# Recognition of a helix and strand of TusB by a nanobody

The target is TusB, a subunit of a sulfurtransferase complex, from Nitrospirota.

Target sequence: MKTLHILRKTSEPIALEAIQSDPRAAVLLIQDAVLTKGVFPVETYACREDLDARGIDRSFRPVDYNDIARLIVEYDRVITW

Its binding site runs from a helix bearing Ala69, Arg70, Ile72, Val73 and Glu74, through a loop at Tyr75 and Asp76, into a strand from Arg77 to Thr80. The binder is a 119-residue nanobody, numbered sequentially rather than by an antibody scheme.

Starting design: QVQLVESGGGLVQAGGSLRLSCAASGSISNINNMGWYRQAPGKQRELVAAIHTSGITVYADSVKGRFTISRDNAKNTVYLQMNSLKPGDTAVYYCNLGKWEGNTRNKYWGQGTQVTVSS

Folding the sequences together gives this model.
């Protein structure tokens, strides 16, 4: 089972624990979560619009709205934090 | 309970066309997406096409330009028009519905309909 975790903030301790315990997980950063300074142990995407709005041009794997729709459809489960 | 009823599968010669339908009923509030997956013998189930509530469509590369997904929102029904069929499209096609249940998007599946493309 592949789970996509959508984070909206830079500090989500319970989400981080869930992500670290799941080797099949992936992360999508949206809103202020794109400001995260570290790395995750799994594939990590970031919303391009949210990166652009905050002046961040080289962080994570940028994805646009079409890419995000594909990610949400393709993962077995999606959890928002 | 979510119920998904597929129709339109069958046997067709290569180059032919089929149209699949899937009607959703039951507990179907908060739909995120509807679509089609397929599974050939000995292979993993793979996404074929999906339509998001925003209208964004997603296609597997192997079907782009040949398959078209559409949705009738009033009937909660999704369609897959399959043109220029190839023997490699032979599989069981599963209707899929994704819906939000709180903060989790879960997937629901139909029973599947066989599509067989003869050479």
């Amino acid at each position: 089972m592949k789970t996509l975790h959508i984070l909206r903030k830079t500090s989500e301790p319970i989400a981080l624990e869930a992500i670290q315990s799941d080797p099949r997980a992936a992360v999508l950063l949206i809103q202020d979560a794109v400001l995260t300074k570290g790395v995750f142990p799994v594939e990590t995407y970031a919303c391009r619009e949210d990166l652009d709005a905050r002046g961040i041009d080289r962080s994570f794997r940028p994805v646009d709205y079409n890419d995000i729709a594909r990610l949400i459809v393709e993962y077995d489960r999606v959890i928002t934090w | 309970q979510v119920q998904l009823v597929e129709s339109g599968g069958g046997l067709v010669q290569a180059g032919g066309s089929l149209r699949l339908s899937c009607a959703a009923s039951g507990s179907i509030s908060n739909i995120n997406n509807m679509g089609w997956y397929r599974q050939a013998p000995g292979k993993q189930r793979e996404l074929v096409a999906a339509i998001h509530t925003s209208g964004i469509t997603v296609y597997a590369d192997s079907v782009k330009g040949r398959f078209t997904i559409s949705r009738d929102n009033a009937k909660n029904t999704v369609y897959l028009q399959m043109n220029s069929l190839k023997p490699g499209d032979t599989a069981v096609y599963y209707c899929n519905l994704g819906k939000w249940e709180g903060n989790t998007r879960n997937k629901y599946w139909g029973q599947g309909t066989q599509v067989t493309v003869s050479s």

The nanobody's CDR1, CDR2 and framework residues face the helix, while CDR3 lies along the loop and strand. Every structure and binding outcome here is a computational estimate, and none has been measured. Each variant is made from, and compared with, the current lead, initially the starting design. Mutated residues always belong to the binder.

## 1. Ile56Leu and Arg105Tyr

The Ile56Leu/Arg105Tyr variant's affinity is estimated to be far lower than the starting design's. In that design, Ile56 rests against the target's Asn66 and Ala69, while Arg105 hydrogen-bonds to the target backbone at Ile72, Tyr75 and Asp76. Tyrosine cannot reproduce arginine's spread of donors, a plausible cause, but the variant cannot be placed reliably on the target and either mutation could be responsible.

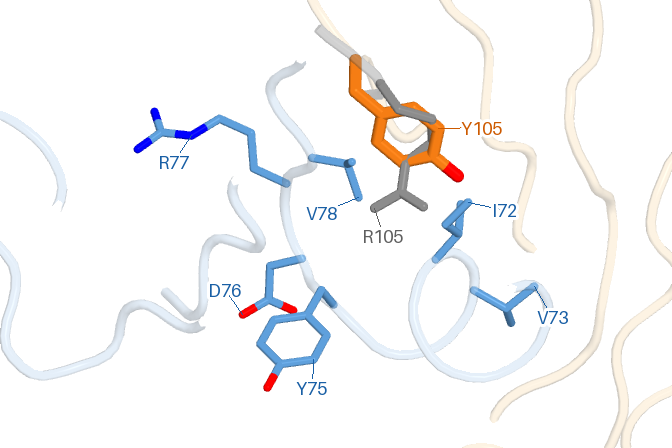
Arg105Tyr overlaid on the earlier pose near Ile72 to Val78, with the old side chain gray, the new one orange and target residues blue. The close-ups each come from a single predicted structure, whose polar contacts are dashed; the discussion ignores those that don't recur across predictions.

## 2. Asn33Phe and Asn106Asp

Introducing Asn33Phe and Asn106Asp increases predicted affinity. Phe33 keeps the contact with the target's Val73, offering this nonpolar residue a ring in place of an amide. Asn106 only grazes the target's Arg77, whereas Asp106 forms a salt bridge with it. The binder's Leu47, Val58 and Tyr59 also gain contacts along the helix. Both mutations make chemical sense, though their contributions cannot be separated, and this variant becomes the current lead.

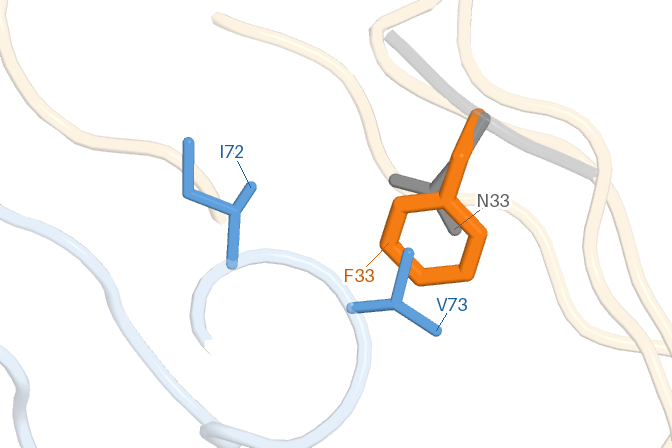
Asn33Phe beside the target's Ile72 and Val73.

## 3. Asp106Pro

Following Asp106Pro, the target is expected to be bound far more weakly. The salt bridge to the target's Arg77 disappears, and proline makes no lasting contact. The binder's Thr104 also shifts from Arg77 to Ile79, so a distorted CDR3 may add to the cost of the missing charge.

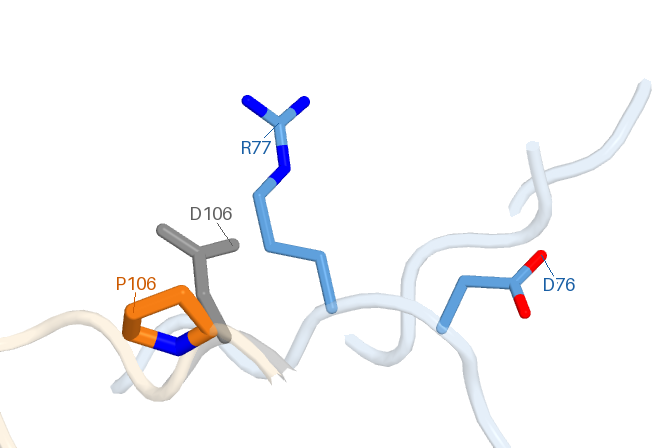
Asp106Pro near the target's Asp76 and Arg77.

## 4. Ala50Arg and Asp106Glu

Modelled binding after Ala50Arg and Asp106Glu deteriorates sharply, with no dependable bound arrangement. In the current lead, Ala50 sits against the target's Val73, where a long, charged arginine would probably be hard to accommodate. Glu106 retains the charge that pairs with Arg77, but its longer side chain is not tested alone.

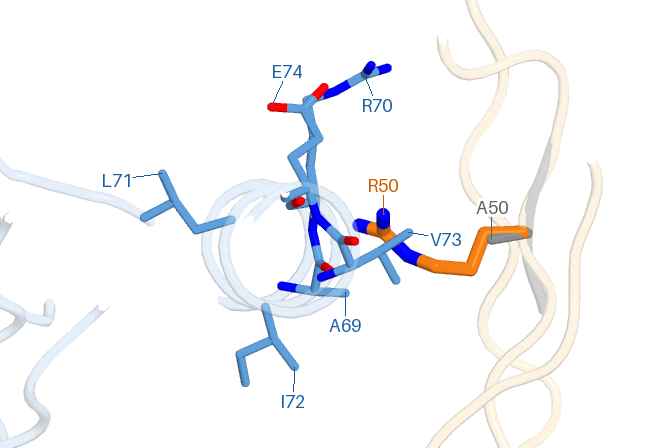
Ala50Arg overlaid on the earlier pose beside the target's Ala69 to Glu74.

## 5. Trp100Met and Asp106Asn

The bottom line on Trp100Met with Asp106Asn is much poorer predicted binding. Trp100 covers the target's Val78 and Thr80, but methionine holds no stable contact. Neutral Asn106 merely brushes Arg77, and the binder's Asn103 loses a hydrogen bond to Thr80. Both packing and charge pairing along the strand suffer.

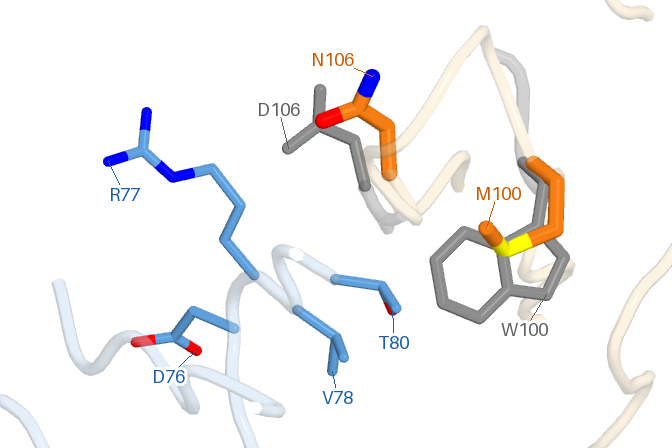
Trp100Met and Asp106Asn with the target's Asp76, Arg77, Val78 and Thr80.

## 6. Asn103Phe

The Asn103Phe variant's affinity is estimated to be far below the current lead's. Asn103 bonds to the target's Thr80 through both its main chain and its side chain. With phenylalanine, only the backbone-to-backbone bond survives. The ring has no polar group to offer, which suggests that the amide matters at this end of the strand.

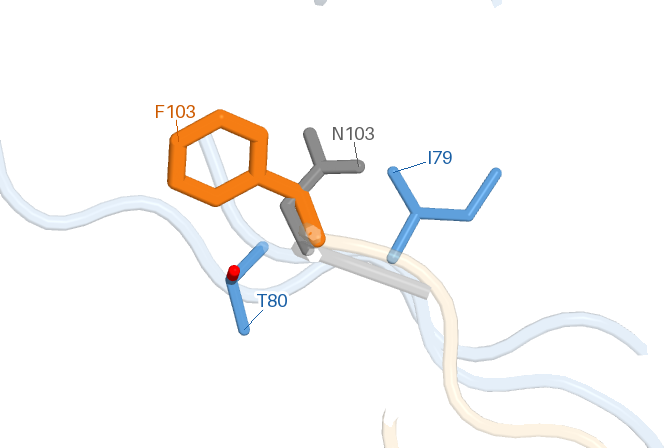
Asn103Phe next to the target's Ile79 and Thr80.

## 7. Asn103Tyr

Introducing Asn103Tyr greatly decreases computed affinity. Tyrosine preserves the bonds that the binder's main chain makes to the target's Thr80, but not the side-chain bond to that residue's backbone. Both aromatic replacements share this loss, and tyrosine's hydroxyl presumably lies too far out to stand in for the short amide.

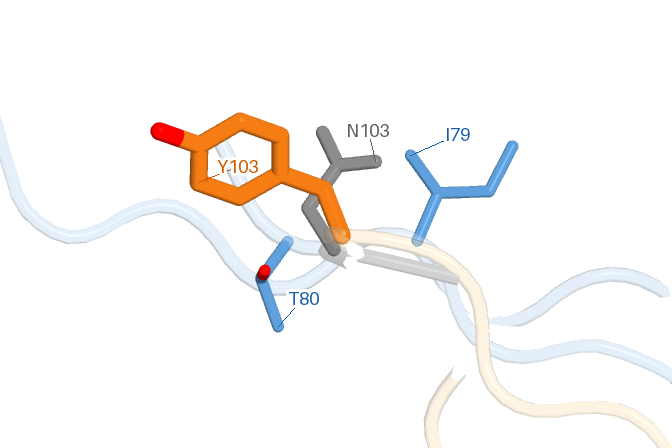
Asn103Tyr next to the target's Ile79 and Thr80.

## 8. Ile56Tyr and Lys107Met

Following Ile56Tyr and Lys107Met, the target is predicted to be bound about as well as before. Tyr56 keeps contact with the target's Ala69 and trades Tyr65 for Asn66, to which it hydrogen-bonds. Met107 gives up lysine's bonds to the backbone of Val73 and Glu74, but lies against Val73, Tyr75 and Asp76 and pairs main chains with Asp76. Gains and losses may cancel, and neither mutation is kept.

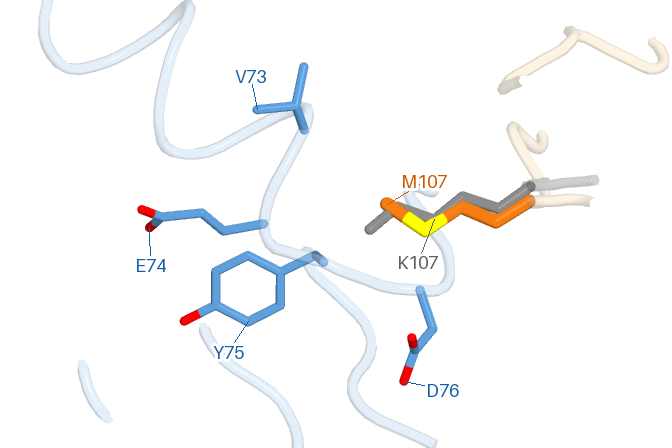
Lys107Met alongside the target's Val73 to Asp76.

## 9. Trp100Thr

Predicted binding after Trp100Thr deteriorates. Threonine, like methionine earlier, fails to replace the indole's contacts with the target's Val78 and Thr80, and the binder's Asn103 again loses a bond to Thr80. Made alone, this mutation supports the inference that a broad side chain is needed to cover the strand.

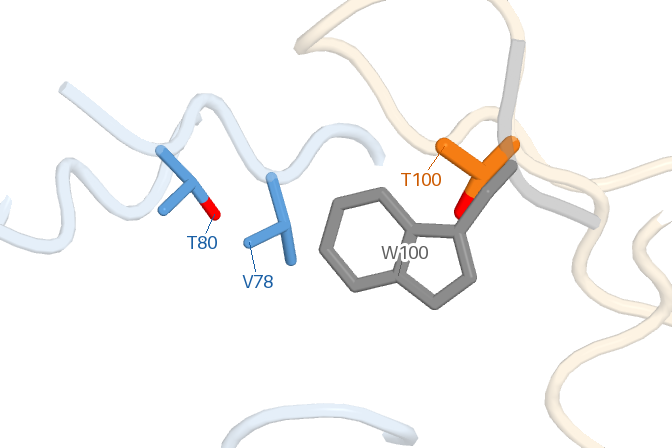
Trp100Thr facing the target's Val78 and Thr80.

## 10. Tyr59Arg and Asn103Tyr

For Tyr59Arg with Asn103Tyr, the predicted result is much poorer binding. Position 59 bonds to the target's Arg70 through its main chain, so arginine preserves the interaction. Tyr103 retains only backbone pairing with Thr80. Asn103Tyr alone incurs a large penalty, which could account for this result.

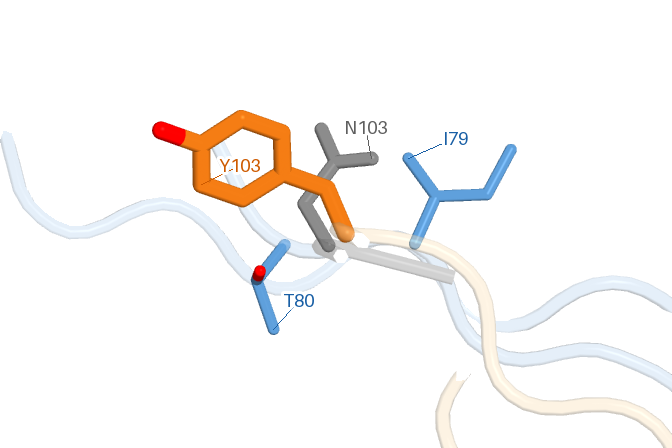
Asn103Tyr with the target's Ile79 and Thr80.

## 11. Thr57Arg and Thr104Val

The Thr57Arg/Thr104Val variant's affinity is estimated to exceed the current lead's. Neither threonine nor arginine at position 57 makes a persistent target contact. Val104 leans on the target's Arg77 as threonine does, with a methyl replacing the hydroxyl, which may suit the aliphatic part of that side chain. The binder's Ile56 gains contact with Asn66, while Asn103 loses its main-chain bond to the Thr80 side chain. These contacts do not clearly explain the improvement. Both mutations enter the new lead.

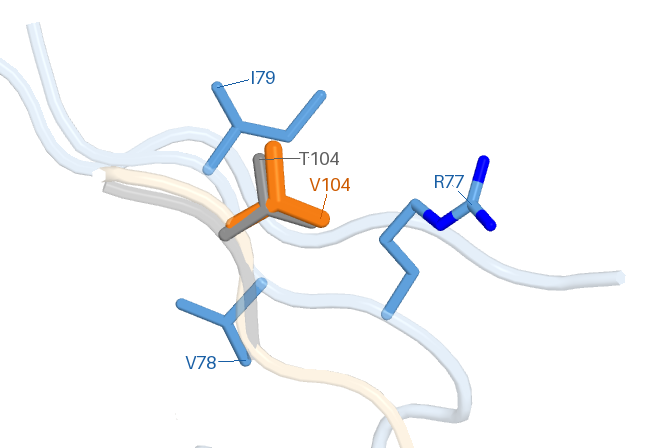
Thr104Val beside the target's Arg77, Val78 and Ile79.

## 12. His52Phe

Introducing His52Phe increases modelled affinity. Histidine touches only the target's Ala69, whereas phenylalanine spans Ala69, Ile72 and Val73, the helix's nonpolar face. Elsewhere, the binder's Tyr37 gains packing with Val73 and Val104 with Ile79, although Leu47 and Ile56 lose peripheral contacts. Fuller burial of the hydrophobic patch is the likely benefit, and this variant becomes the current lead.

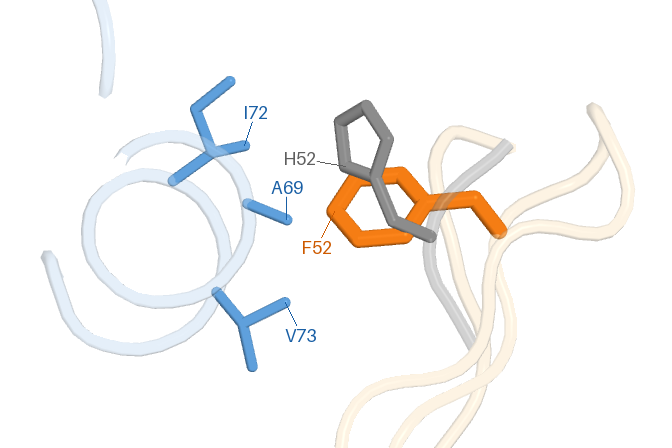
His52Phe against the target's Ala69, Ile72 and Val73.

## 13. Asn32Trp

Following Asn32Trp, the target is expected to be bound far less well. Asn32 scarcely reaches the target's Ile72, while tryptophan presses against it, now joined by the binder's Phe33. However, Trp100 loses contact with Val78. The added bulk may displace this established ring, so a new hydrophobic contact need not be a net gain.

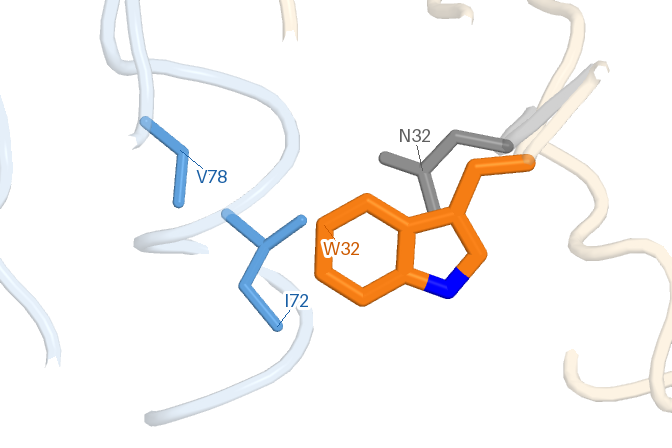
Asn32Trp near the target's Ile72 and Val78.

## 14. Phe33Ser and Ala50Ile

Computed binding after Phe33Ser and Ala50Ile deteriorates markedly. Ser33 no longer reaches the target's Val73, though Ile50 touches it as alanine does. The binder's Tyr37, Val58 and Tyr59 also lose contacts with Val73, Ala69 and Arg70, respectively. Removing the ring, crowding position 50, or both may unseat the helix.

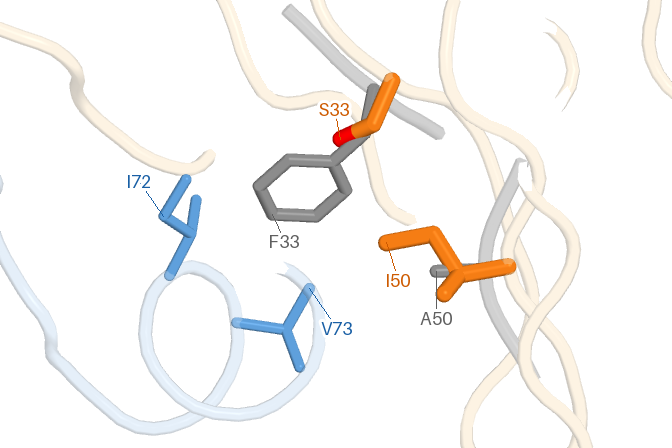
Phe33Ser and Ala50Ile around the target's Ile72 and Val73.

## 15. Arg105Lys and Asp106Leu

Arg105Lys with Asp106Leu comes down to much poorer predicted binding. Lys105 keeps the backbone pairing with the target's Val78 and touches Ile72, but loses arginine's hydrogen bonds to the backbone of Ile72 and Tyr75. Leu106 rests against Arg77 without a salt bridge, and the binder's Trp100 slips off Val78. Packing appears a poor substitute for these polar interactions.

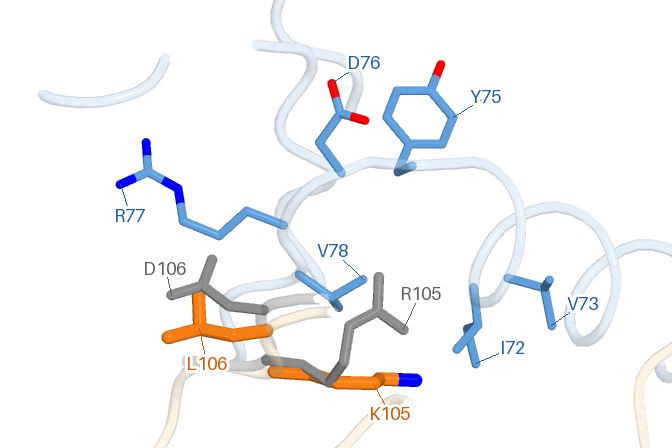
Arg105Lys and Asp106Leu along the target's Ile72 to Val78.

## 16. Arg105Lys and Asp106Gly

The Arg105Lys/Asp106Gly variant's affinity is estimated to be much lower than the current lead's. Lysine again misses the bonds to the target backbone, and Gly106 only skims Asp76, leaving Arg77 without its partner. Here the binder's Trp100 keeps its contacts, which points to the lost polar interactions as the common cause, without apportioning it between the positions.

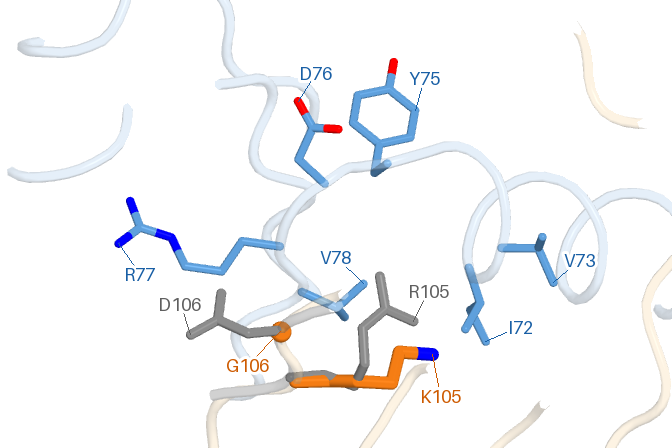
Arg105Lys and Asp106Gly along the target's Ile72 to Val78.

## 17. Phe52Leu and Val104Tyr

Introducing Phe52Leu and Val104Tyr decreases predicted affinity. Leu52 still meets the target's Ala69 and Val73 but falls short of Ile72. Tyr104 keeps Ile79 but leaves Arg77. Each position covers less of its patch, and new contacts from the binder's Leu47 and Lys107 apparently do not compensate.

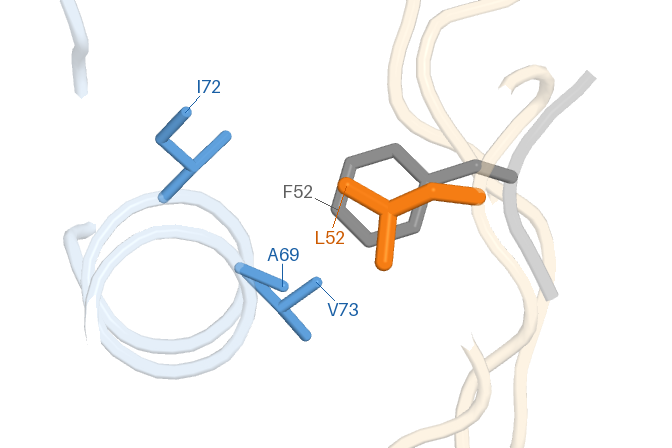
Phe52Leu facing the target's Ala69, Ile72 and Val73.

## 18. Val104Ala

Following Val104Ala, the target is predicted to be bound more weakly. Valine lies against the target's Arg77 and Ile79, whereas alanine makes only glancing contact with Val78 and Ile79. With no other contacts changing, valine's branched side chain seems to supply useful packing on the strand.

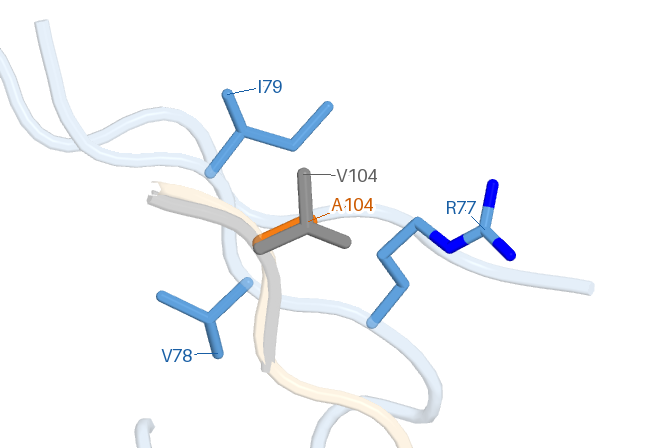
Val104Ala beside the target's Arg77, Val78 and Ile79.

## 19. Phe33Ala and Arg105Tyr

Modelled binding after Phe33Ala and Arg105Tyr deteriorates greatly. Ala33 loses the target's Val73, and the binder's Tyr37 stops packing there too. Tyr105 touches Ile72 and keeps backbone pairing with Val78, but lacks arginine's bonds to Ile72 and Tyr75. The salt bridge from Asp106 to Arg77 also breaks. Scattered gains elsewhere apparently cannot offset losses across the site.

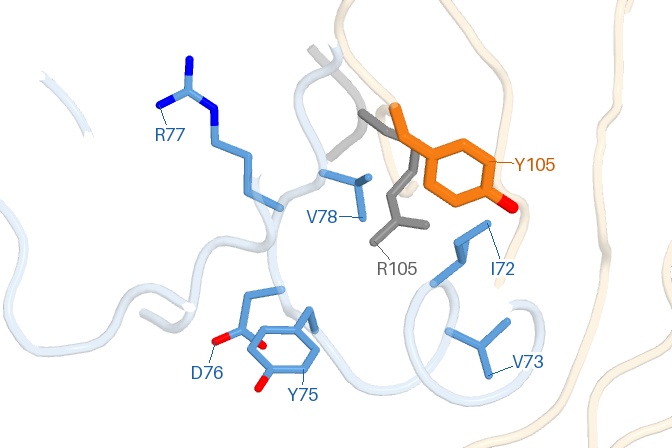
Arg105Tyr along the target's Ile72 to Val78.

## The final design and what the target favors

The best design is variant 12, which carries Asn33Phe, His52Phe, Thr57Arg, Thr104Val and Asn106Asp. Its interface is modelled with confidence, and it is predicted to bind far better than the starting design.

Final design: QVQLVESGGGLVQAGGSLRLSCAASGSISNINFMGWYRQAPGKQRELVAAIFTSGIRVYADSVKGRFTISRDNAKNTVYLQMNSLKPGDTAVYYCNLGKWEGNVRDKYWGQGTQVTVSS

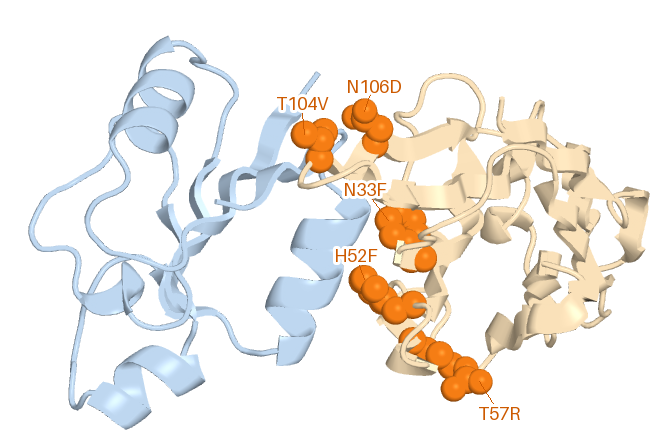
The whole final complex, with the target pale blue, the binder pale orange and side chains that differ from the start as orange spheres.

On the helix, the predictions favor a hydrophobic enclosure for the target's Val73, formed by the binder's Phe33, Tyr37, Leu47, Ala50 and Phe52. Phe52, which also covers Ala69 and Ile72, has the most direct support. Variants that shrink position 33 or enlarge position 50 fare poorly, though always alongside another mutation. At the rim, the binder's Tyr59 backbone and Asp61 engage the target's Arg70.

Along the loop and strand, the predictions favor a CDR3 that pairs backbones with the target's Val78 and Thr80. It needs a broad ring at 100 over those residues, a short amide at 103 for the Thr80 backbone, and a compact, branched side chain at 104 against Arg77 and Ile79. Arginine at 105 bonds to the backbone of Ile72 and Tyr75, and aspartate at 106 pairs with Arg77. Positions 56 and 107 appear more tolerant, at least when changed together.

The predictions argue against tryptophan at 32, smaller side chains at 100, aromatic rings at 103, alanine at 104, and designs that trade the polar interactions of 105 and 106 for packing alone.